User: The target is a sensor of an ECF-type sigma factor, from Chitinophagaceae.

Target sequence: MKRILPFVILFTLSFAYSTQAQRSQSEKIEALKIAFLTERLQLTSSEAQQFWPVYQSYQNEVKGLRVDRKDGDILENEEKLLAIKKKYRPSFEKVIGADKTSRLYQAEKDFRTVLIKRLRNQRKN

Starting nanobody, numbered sequentially along the chain: QVKLEESGGGLVQAGGSLRLSCAASERPLGNYITAWFRQAPGAEREFVAVIRSSDGSTYYADSVKGRFTISRDNAKVTVYLQMNNLKREDTAVYFCAVFEFYTSGGQRIISEYWGQGTQVTVSS

Modelled complex:
Amino acid sequence: MKRILPFVILFTLSFAYSTQAQRSQSEKIEALKIAFLTERLQLTSSEAQQFWPVYQSYQNEVKGLRVDRKDGDILENEEKLLAIKKKYRPSFEKVIGADKTSRLYQAEKDFRTVLIKRLRNQRKN
Amino acid sequence: QVKLEESGGGLVQAGGSLRLSCAASERPLGNYITAWFRQAPGAEREFVAVIRSSDGSTYYADSVKGRFTISRDNAKVTVYLQMNNLKREDTAVYFCAVFEFYTSGGQRIISEYWGQGTQVTVSS
């Protein structure tokens, strides 16, 4: 008990700081995604105004999947994600066209690489 | 290293106007995007407006569309946010950010730069 108590306090404080840092990172990550998609898709002002409401709806469904996800069910989660992407493809194509819709899916994959590099840079600070 | 300095914040009555400035210490070498974000007390940081450097294309959050205008000075690396018909809900710290896109070693890289923020307070 006496030797364990100092470790418990240190773990609790470290966990609290990590959680706060993750919240701050999450806000900046959303900003980075907006900037990345804005540049990658080369949307006109008119396209952007129509695209972002559709994109927000799509992201809300993806976030809903992540909240309900359970460990060890990777294939079911991938199937559900693909279904969401297929559901929204016609809506994206109506507002930005087929070519930019294909680039959207590739841009989301590329964004993971950007995110990994951002996390590495934060470790240097 | 690009450094950003916001200015133009202050106290204003509802219905009034303010113009924010975001001045960069140097022009980014690659394509870049300048954006405004804001954070109200107790809230998460939210997107306000963005302008792409290459062609001046813009996008606005629904909450500010028609009231705010983002623009740039081509001669200087400065971006403005004209805020008209201000509402109490617009009270926040406003941050500018620059996102620079380039390729190094065959990889796409984004550099991000953030200003310190400028306070906007809208009184009733």

All structures and binding outcomes here are computed predictions, not measurements.

Assume Arg52Phe and Gln107Ser are introduced into the binder. Is binding predicted to drop?

Model: Yes, it's predicted to drop sharply. Arg52, in CDR2, hydrogen-bonds to the backbone of target Thr38 and Leu43 and rests against Gln42, while Gln107, in CDR3, hydrogen-bonds to target Lys117. The variant cannot be placed reliably on the target. Phenylalanine cannot donate hydrogen bonds and serine has less reach, so either edit could be responsible.

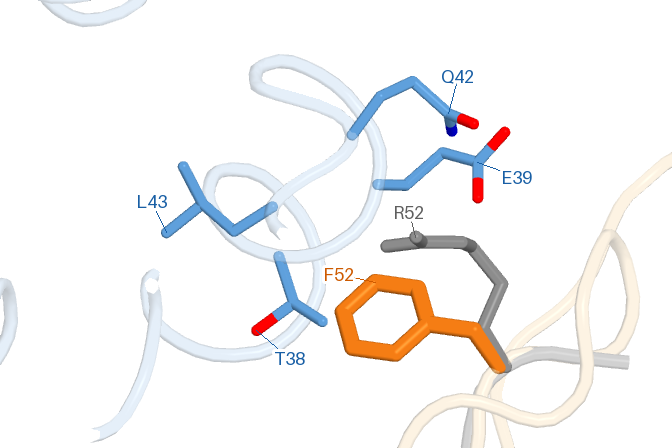
Arg52Phe, overlaid on the baseline's pose near target Thr38, Glu39, Gln42 and Leu43, with the old side chain gray, the new one orange and target residues blue. Dashes in these pictures mark polar contacts in a single prediction; the description keeps to bonds found in a majority of the models.

User: How do Ser57Thr and Phe99Ile look for binding?

Model: Very poor; predicted binding deteriorates greatly. Ser57, in CDR2, only grazes target Leu43, Thr44 and Ser45, whereas Phe99, in CDR3, covers a nonpolar helical patch of target Ala31, Leu32 and Ala35. No dependable binding arrangement emerges. Isoleucine branches close to the backbone and may fit that patch badly, though the edits aren't tested separately.

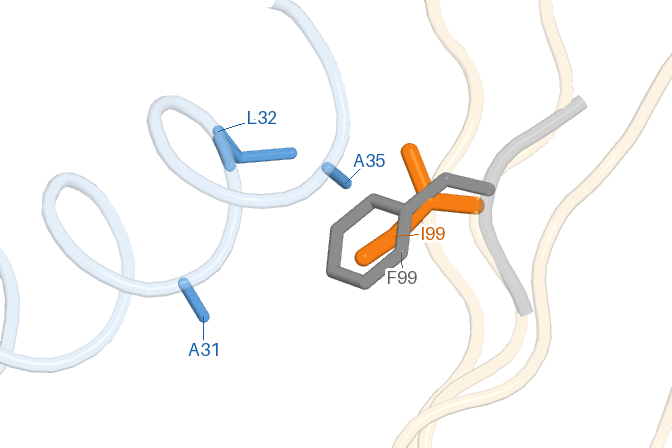
Phe99Ile beside target Ala31, Leu32 and Ala35.

User: What's the predicted effect of Arg52Leu with Ile110Leu?

Model: Negative, and strongly so. Leucine cannot make Arg52's hydrogen bonds to the target backbone. The other edit reshapes a CDR3 side chain that sits against target Leu32, Phe36 and Val114. The variant's position on the target is uncertain, and the blame can't be divided.

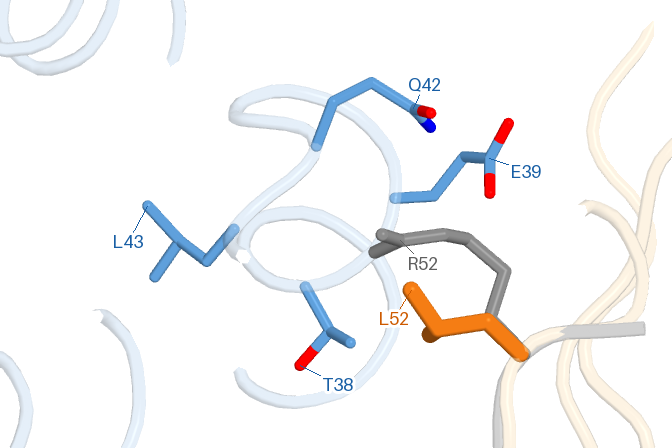
Arg52Leu, overlaid on the baseline's pose near target Thr38, Glu39, Gln42 and Leu43.

User: Is the variant with Arg52Asn and Phe101Val predicted to improve on the baseline?

Model: No, it's a large step backward, with no trustworthy model of the complex. Asparagine can donate hydrogen bonds but may be too short to reach arginine's partners. Valine also removes the CDR3 ring that lies across target Ala35, Phe36 and Glu39. Either loss could matter.

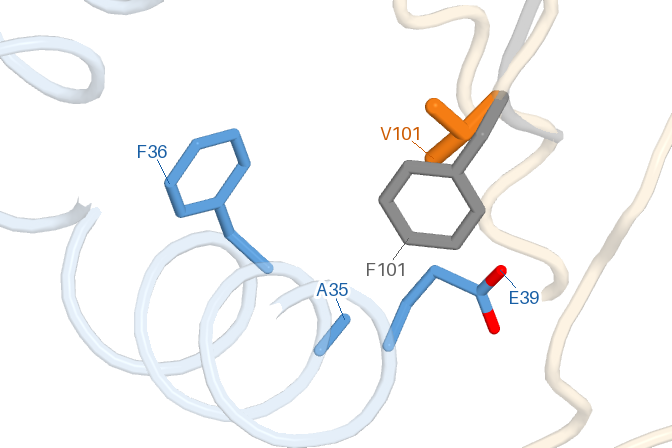
Phe101Val, overlaid on the baseline's pose near target Ala35, Phe36 and Glu39.

User: How is the thermodynamic favourability of binding affected by Phe99Val and Arg108Asn?

Model: It's predicted to go down a long way, and the binder finds no convincing placement. Valine, branched like isoleucine, offers less surface to target Ala31, Leu32 and Ala35. In CDR3, Arg108 forms a salt bridge with target Asp110, though it also lies near the like-charged target Arg40. Neutral asparagine would remove both attraction and repulsion.

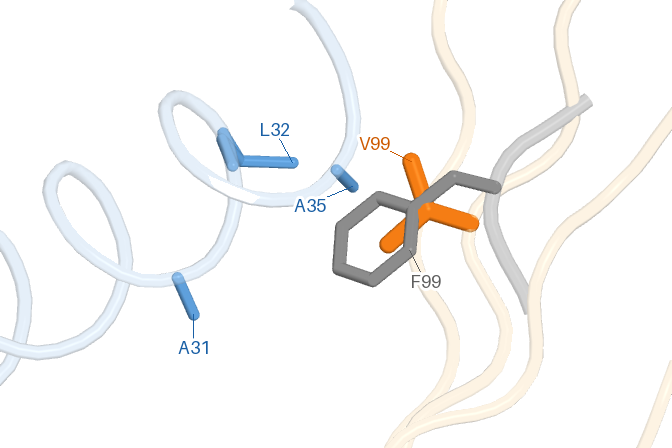
Phe99Val beside target Ala31, Leu32 and Ala35.

User: Suppose Asn31Pro and Tyr59Phe go in. Is binding predicted to drop?

Model: No, it's predicted to stay about level, so the baseline stands. Binder position 31, in CDR1, only brushes target Glu39 with either side chain. In CDR2, Phe59 keeps tyrosine's contacts with target Ala48 and Trp52 but loses Gln49, suggesting that the ring matters more than the hydroxyl. Hydrogen bonds from binder Thr58 to target Ser45 and binder Gln107 to target Lys117 also go, at no evident net cost.

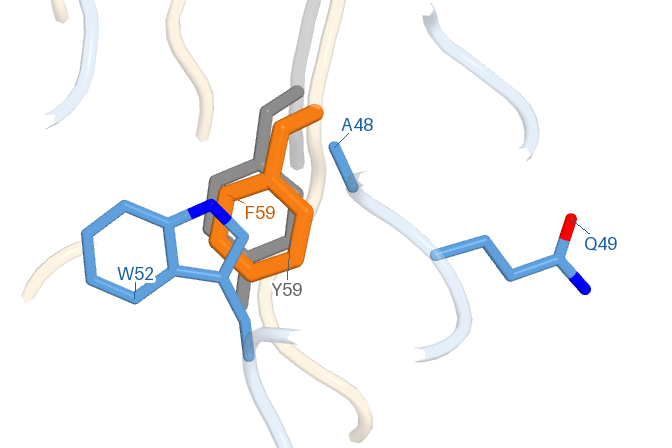
Tyr59Phe beside target Ala48, Gln49 and Trp52.

User: How does Ile33Val look for binding?

Model: Promising: predicted binding improves, and this becomes the baseline. In CDR1, Ile33 touches target Ala35, Thr38 and Glu39. Valine keeps the first two, while binder Arg52 now contacts Glu39. Removing one carbon may let the neighbouring side chains settle better against the helix.

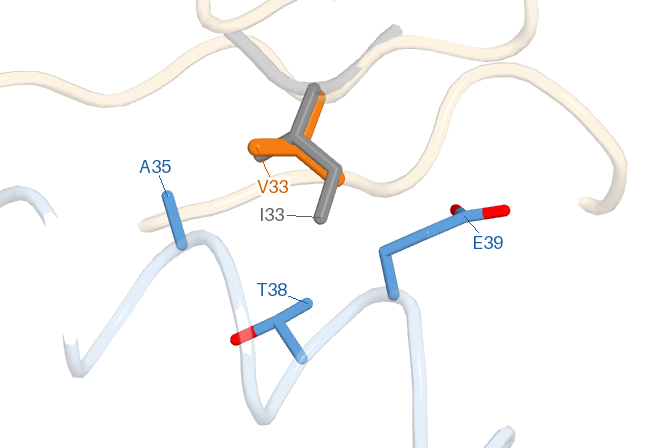
Ile33Val beside target Ala35, Thr38 and Glu39.

User: What does Glu112Tyr do to predicted binding?

Model: Negative. Glu112, in CDR3, makes a salt bridge with target Arg118. Tyrosine lies against that arginine and target Leu32, but carries no charge. The added surface apparently doesn't repay the lost ion pair.

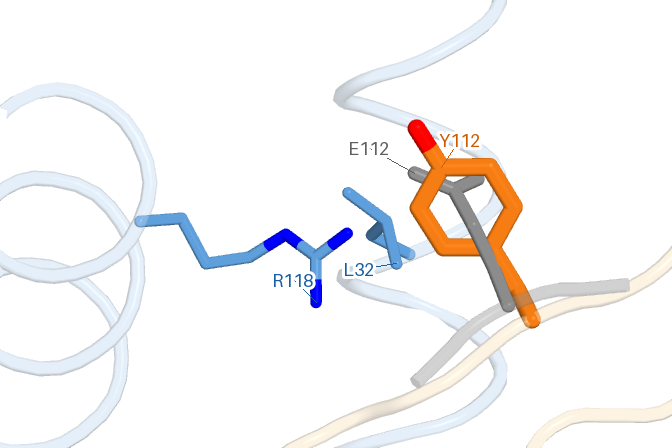
Glu112Tyr beside target Leu32 and Arg118.

User: Are Ser57Leu and Arg108Val together predicted to be an improvement?

Model: No, they're a major step backward. Leu57 makes fuller contact with target Leu43 and Thr44 than serine does. Val108 escapes target Arg40 but gives up the salt bridge with target Asp110, and only skims Phe36 and Val114. Losing that charge pair is one plausible cause, and a poor fit of the larger Leu57 is another.

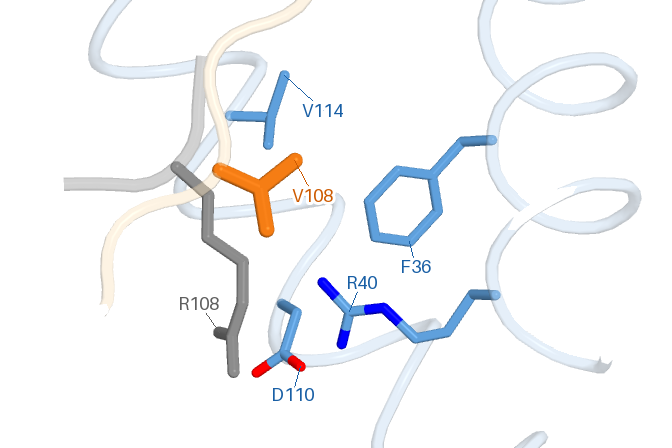
Arg108Val with target Phe36, Arg40, Asp110 and Val114.

User: How do Arg52Glu and Glu112Tyr affect the favourability of binding?

Model: It's predicted to fall steeply, leaving no reliable bound arrangement. Glu112Tyr alone does less harm, so Arg52Glu probably adds to the damage. Glutamate cannot donate hydrogen bonds to the backbone of target Thr38 and Leu43, and it would put a negative charge near target Glu39.

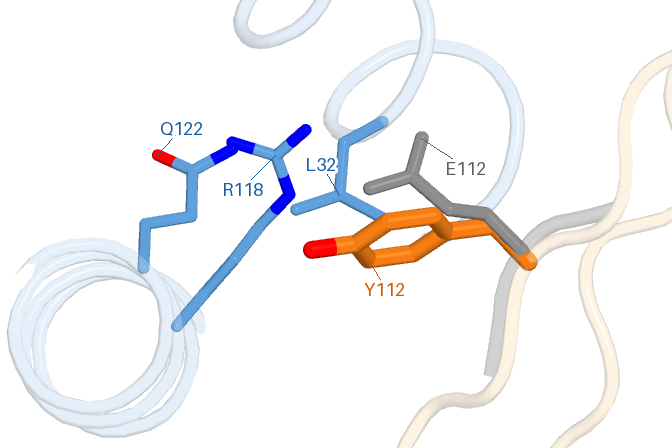
Glu112Tyr, overlaid on the baseline's pose near target Leu32, Arg118 and Gln122.

User: Assume Glu100Asp and Ile110Val are introduced. Is binding predicted to drop?

Model: No, it's predicted to rise, and both edits join Val33 in the baseline. Binder position 100, in CDR3, has no consistent target contact before or after. Val110 keeps target Val114 but lets go of Leu32 and Phe36. The binder's framework Trp114 gains target Lys28, while binder Asn31 and Arg52 lose interactions with target Glu39, and binder Gln107 lies less closely against target Lys117. These contacts don't explain the gain, and neither edit can be credited alone.

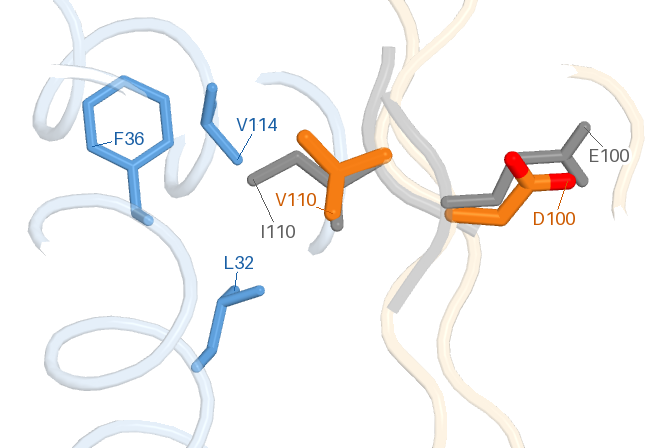
Ile110Val and Glu100Asp, with target Leu32, Phe36 and Val114.

User: How does Phe99Glu look for binding?

Model: Very poor; predicted binding deteriorates severely, and the variant has no credible placement. The ring covering target Ala31, Leu32 and Ala35 gives way to a carboxylate. Burying a charge against that nonpolar patch is probably too costly.

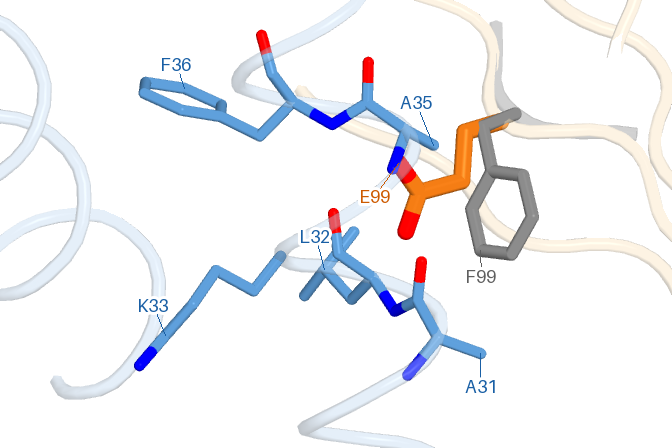
Phe99Glu, overlaid on the baseline's pose near target Ala31, Leu32, Lys33, Ala35 and Phe36.

User: What's the predicted effect of Phe99Tyr?

Model: Neutral. Tyrosine covers the same target Ala31, Leu32 and Ala35, and binder Val110 picks up target Phe36. The site seems to accept a hydroxyl on the ring without rewarding it, so the baseline keeps Phe99.

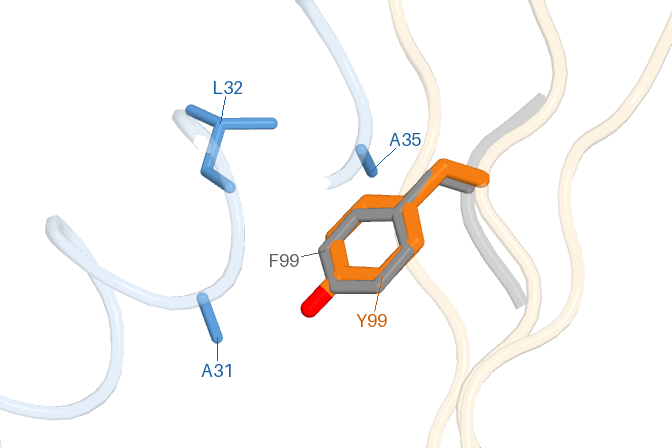
Phe99Tyr beside target Ala31, Leu32 and Ala35.

User: Is the Val33Ile and Glu112Asp variant predicted to beat the baseline?

Model: No, it's a step backward. Ile33 keeps target Ala35 but trades Thr38 for Glu39, and Asp112 retains the salt bridge with target Arg118. Binder Ser57 gains contact with target Thr44, while binder Gln107 loses its hydrogen bond to target Lys117. Undoing the helpful Ile33Val edit may account for the decline, though the shorter acid could contribute.

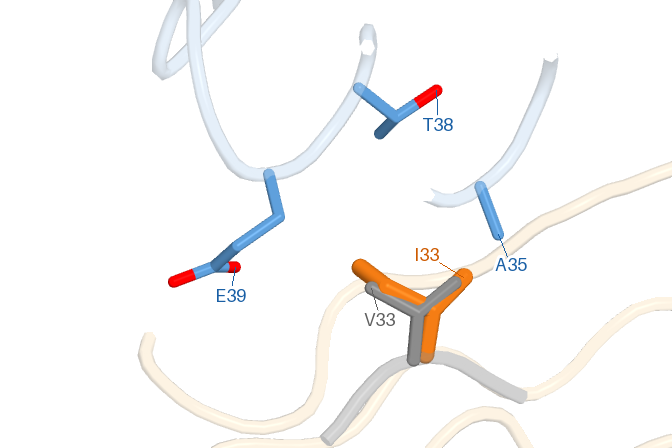
Val33Ile beside target Ala35, Thr38 and Glu39.

User: How is the favourability of binding affected by Phe99Leu?

Model: It's predicted to be roughly unaffected, and the baseline stays. Leucine holds target Leu32 and Ala35, exchanging Ala31 for Phe36. In the framework, binder Phe37 gains target Leu32, and binder Arg45 moves against the like-charged target Lys28, losing its backbone hydrogen bond to target Glu27. Binder Val33 and Arg52 both lose interactions with target Thr38. The shifts seem to balance, so position 99 doesn't strictly need a ring.

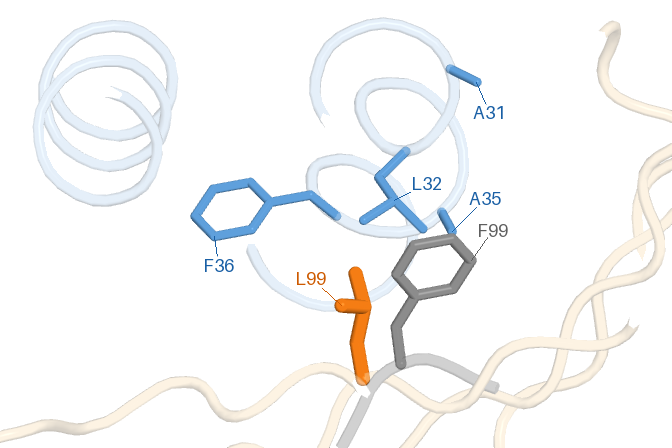
Phe99Leu beside target Ala31, Leu32, Ala35 and Phe36.

User: Suppose Phe99His and Thr103Arg go in. Is binding predicted to drop?

Model: No, it's predicted to rise, and both edits are kept. Histidine's smaller ring still covers target Ala31, Leu32 and Ala35. Binder position 103, in CDR3, makes no lasting target contact as either residue. Binder Phe37 gains target Ile34, while binder Gln107 loses its hydrogen bond to target Lys117. The smaller ring may let the framework sit closer, but the contacts don't settle which edit helps.

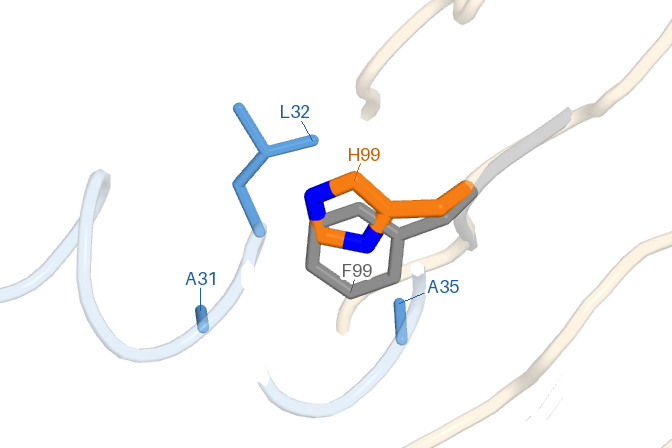
Phe99His beside target Ala31, Leu32 and Ala35.

User: Which design is best overall?

Model: The one carrying Ile33Val, Phe99His, Glu100Asp, Thr103Arg and Ile110Val. It's predicted to bind far better than the starting nanobody, and its interface is modelled with confidence.

Final sequence: QVKLEESGGGLVQAGGSLRLSCAASERPLGNYVTAWFRQAPGAEREFVAVIRSSDGSTYYADSVKGRFTISRDNAKVTVYLQMNNLKREDTAVYFCAVHDFYRSGGQRIVSEYWGQGTQVTVSS

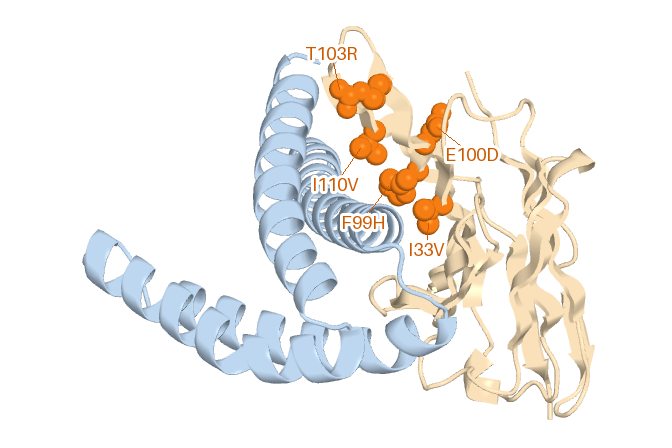
The whole final complex, with the target pale blue, the binder pale orange and the side chains that differ from the start as orange spheres.

User: What does this target want from a binder?

Model: The predictions favor close, uncharged coverage of the target helix bearing Ala31, Leu32, Ile34 and Ala35. At binder position 99, phenylalanine, tyrosine and leucine do about equally well, and the best design has histidine. Valine is preferred to isoleucine at binder position 33, and also appears at 110 in the best design. Binder Phe101 and the framework's Phe37, Phe47 and Trp114 complete this surface, while a ring at binder position 59 meets target Ala48 and Trp52.

Around that core, they favor keeping the polar anchors. Binder Arg52 reaches the backbone of target Thr38 and Leu43, and binder Glu112 pairs with target Arg118. Binder Thr58 and Lys65 hydrogen-bond to target Ser45 and Gln49 respectively, though neither is tested by an edit.

The clearest things to avoid in the binder are glutamate at 99 and tyrosine in place of the acid at 112. Isoleucine or valine at 99, and replacing Arg52 or Arg108, also accompany large predicted losses, but only in paired edits. Arg108's role is the least clear, since the best design no longer shows its salt bridge. Extra contact is no guarantee of a gain: the predictions favor side chains that fit the helix while leaving the anchors in place.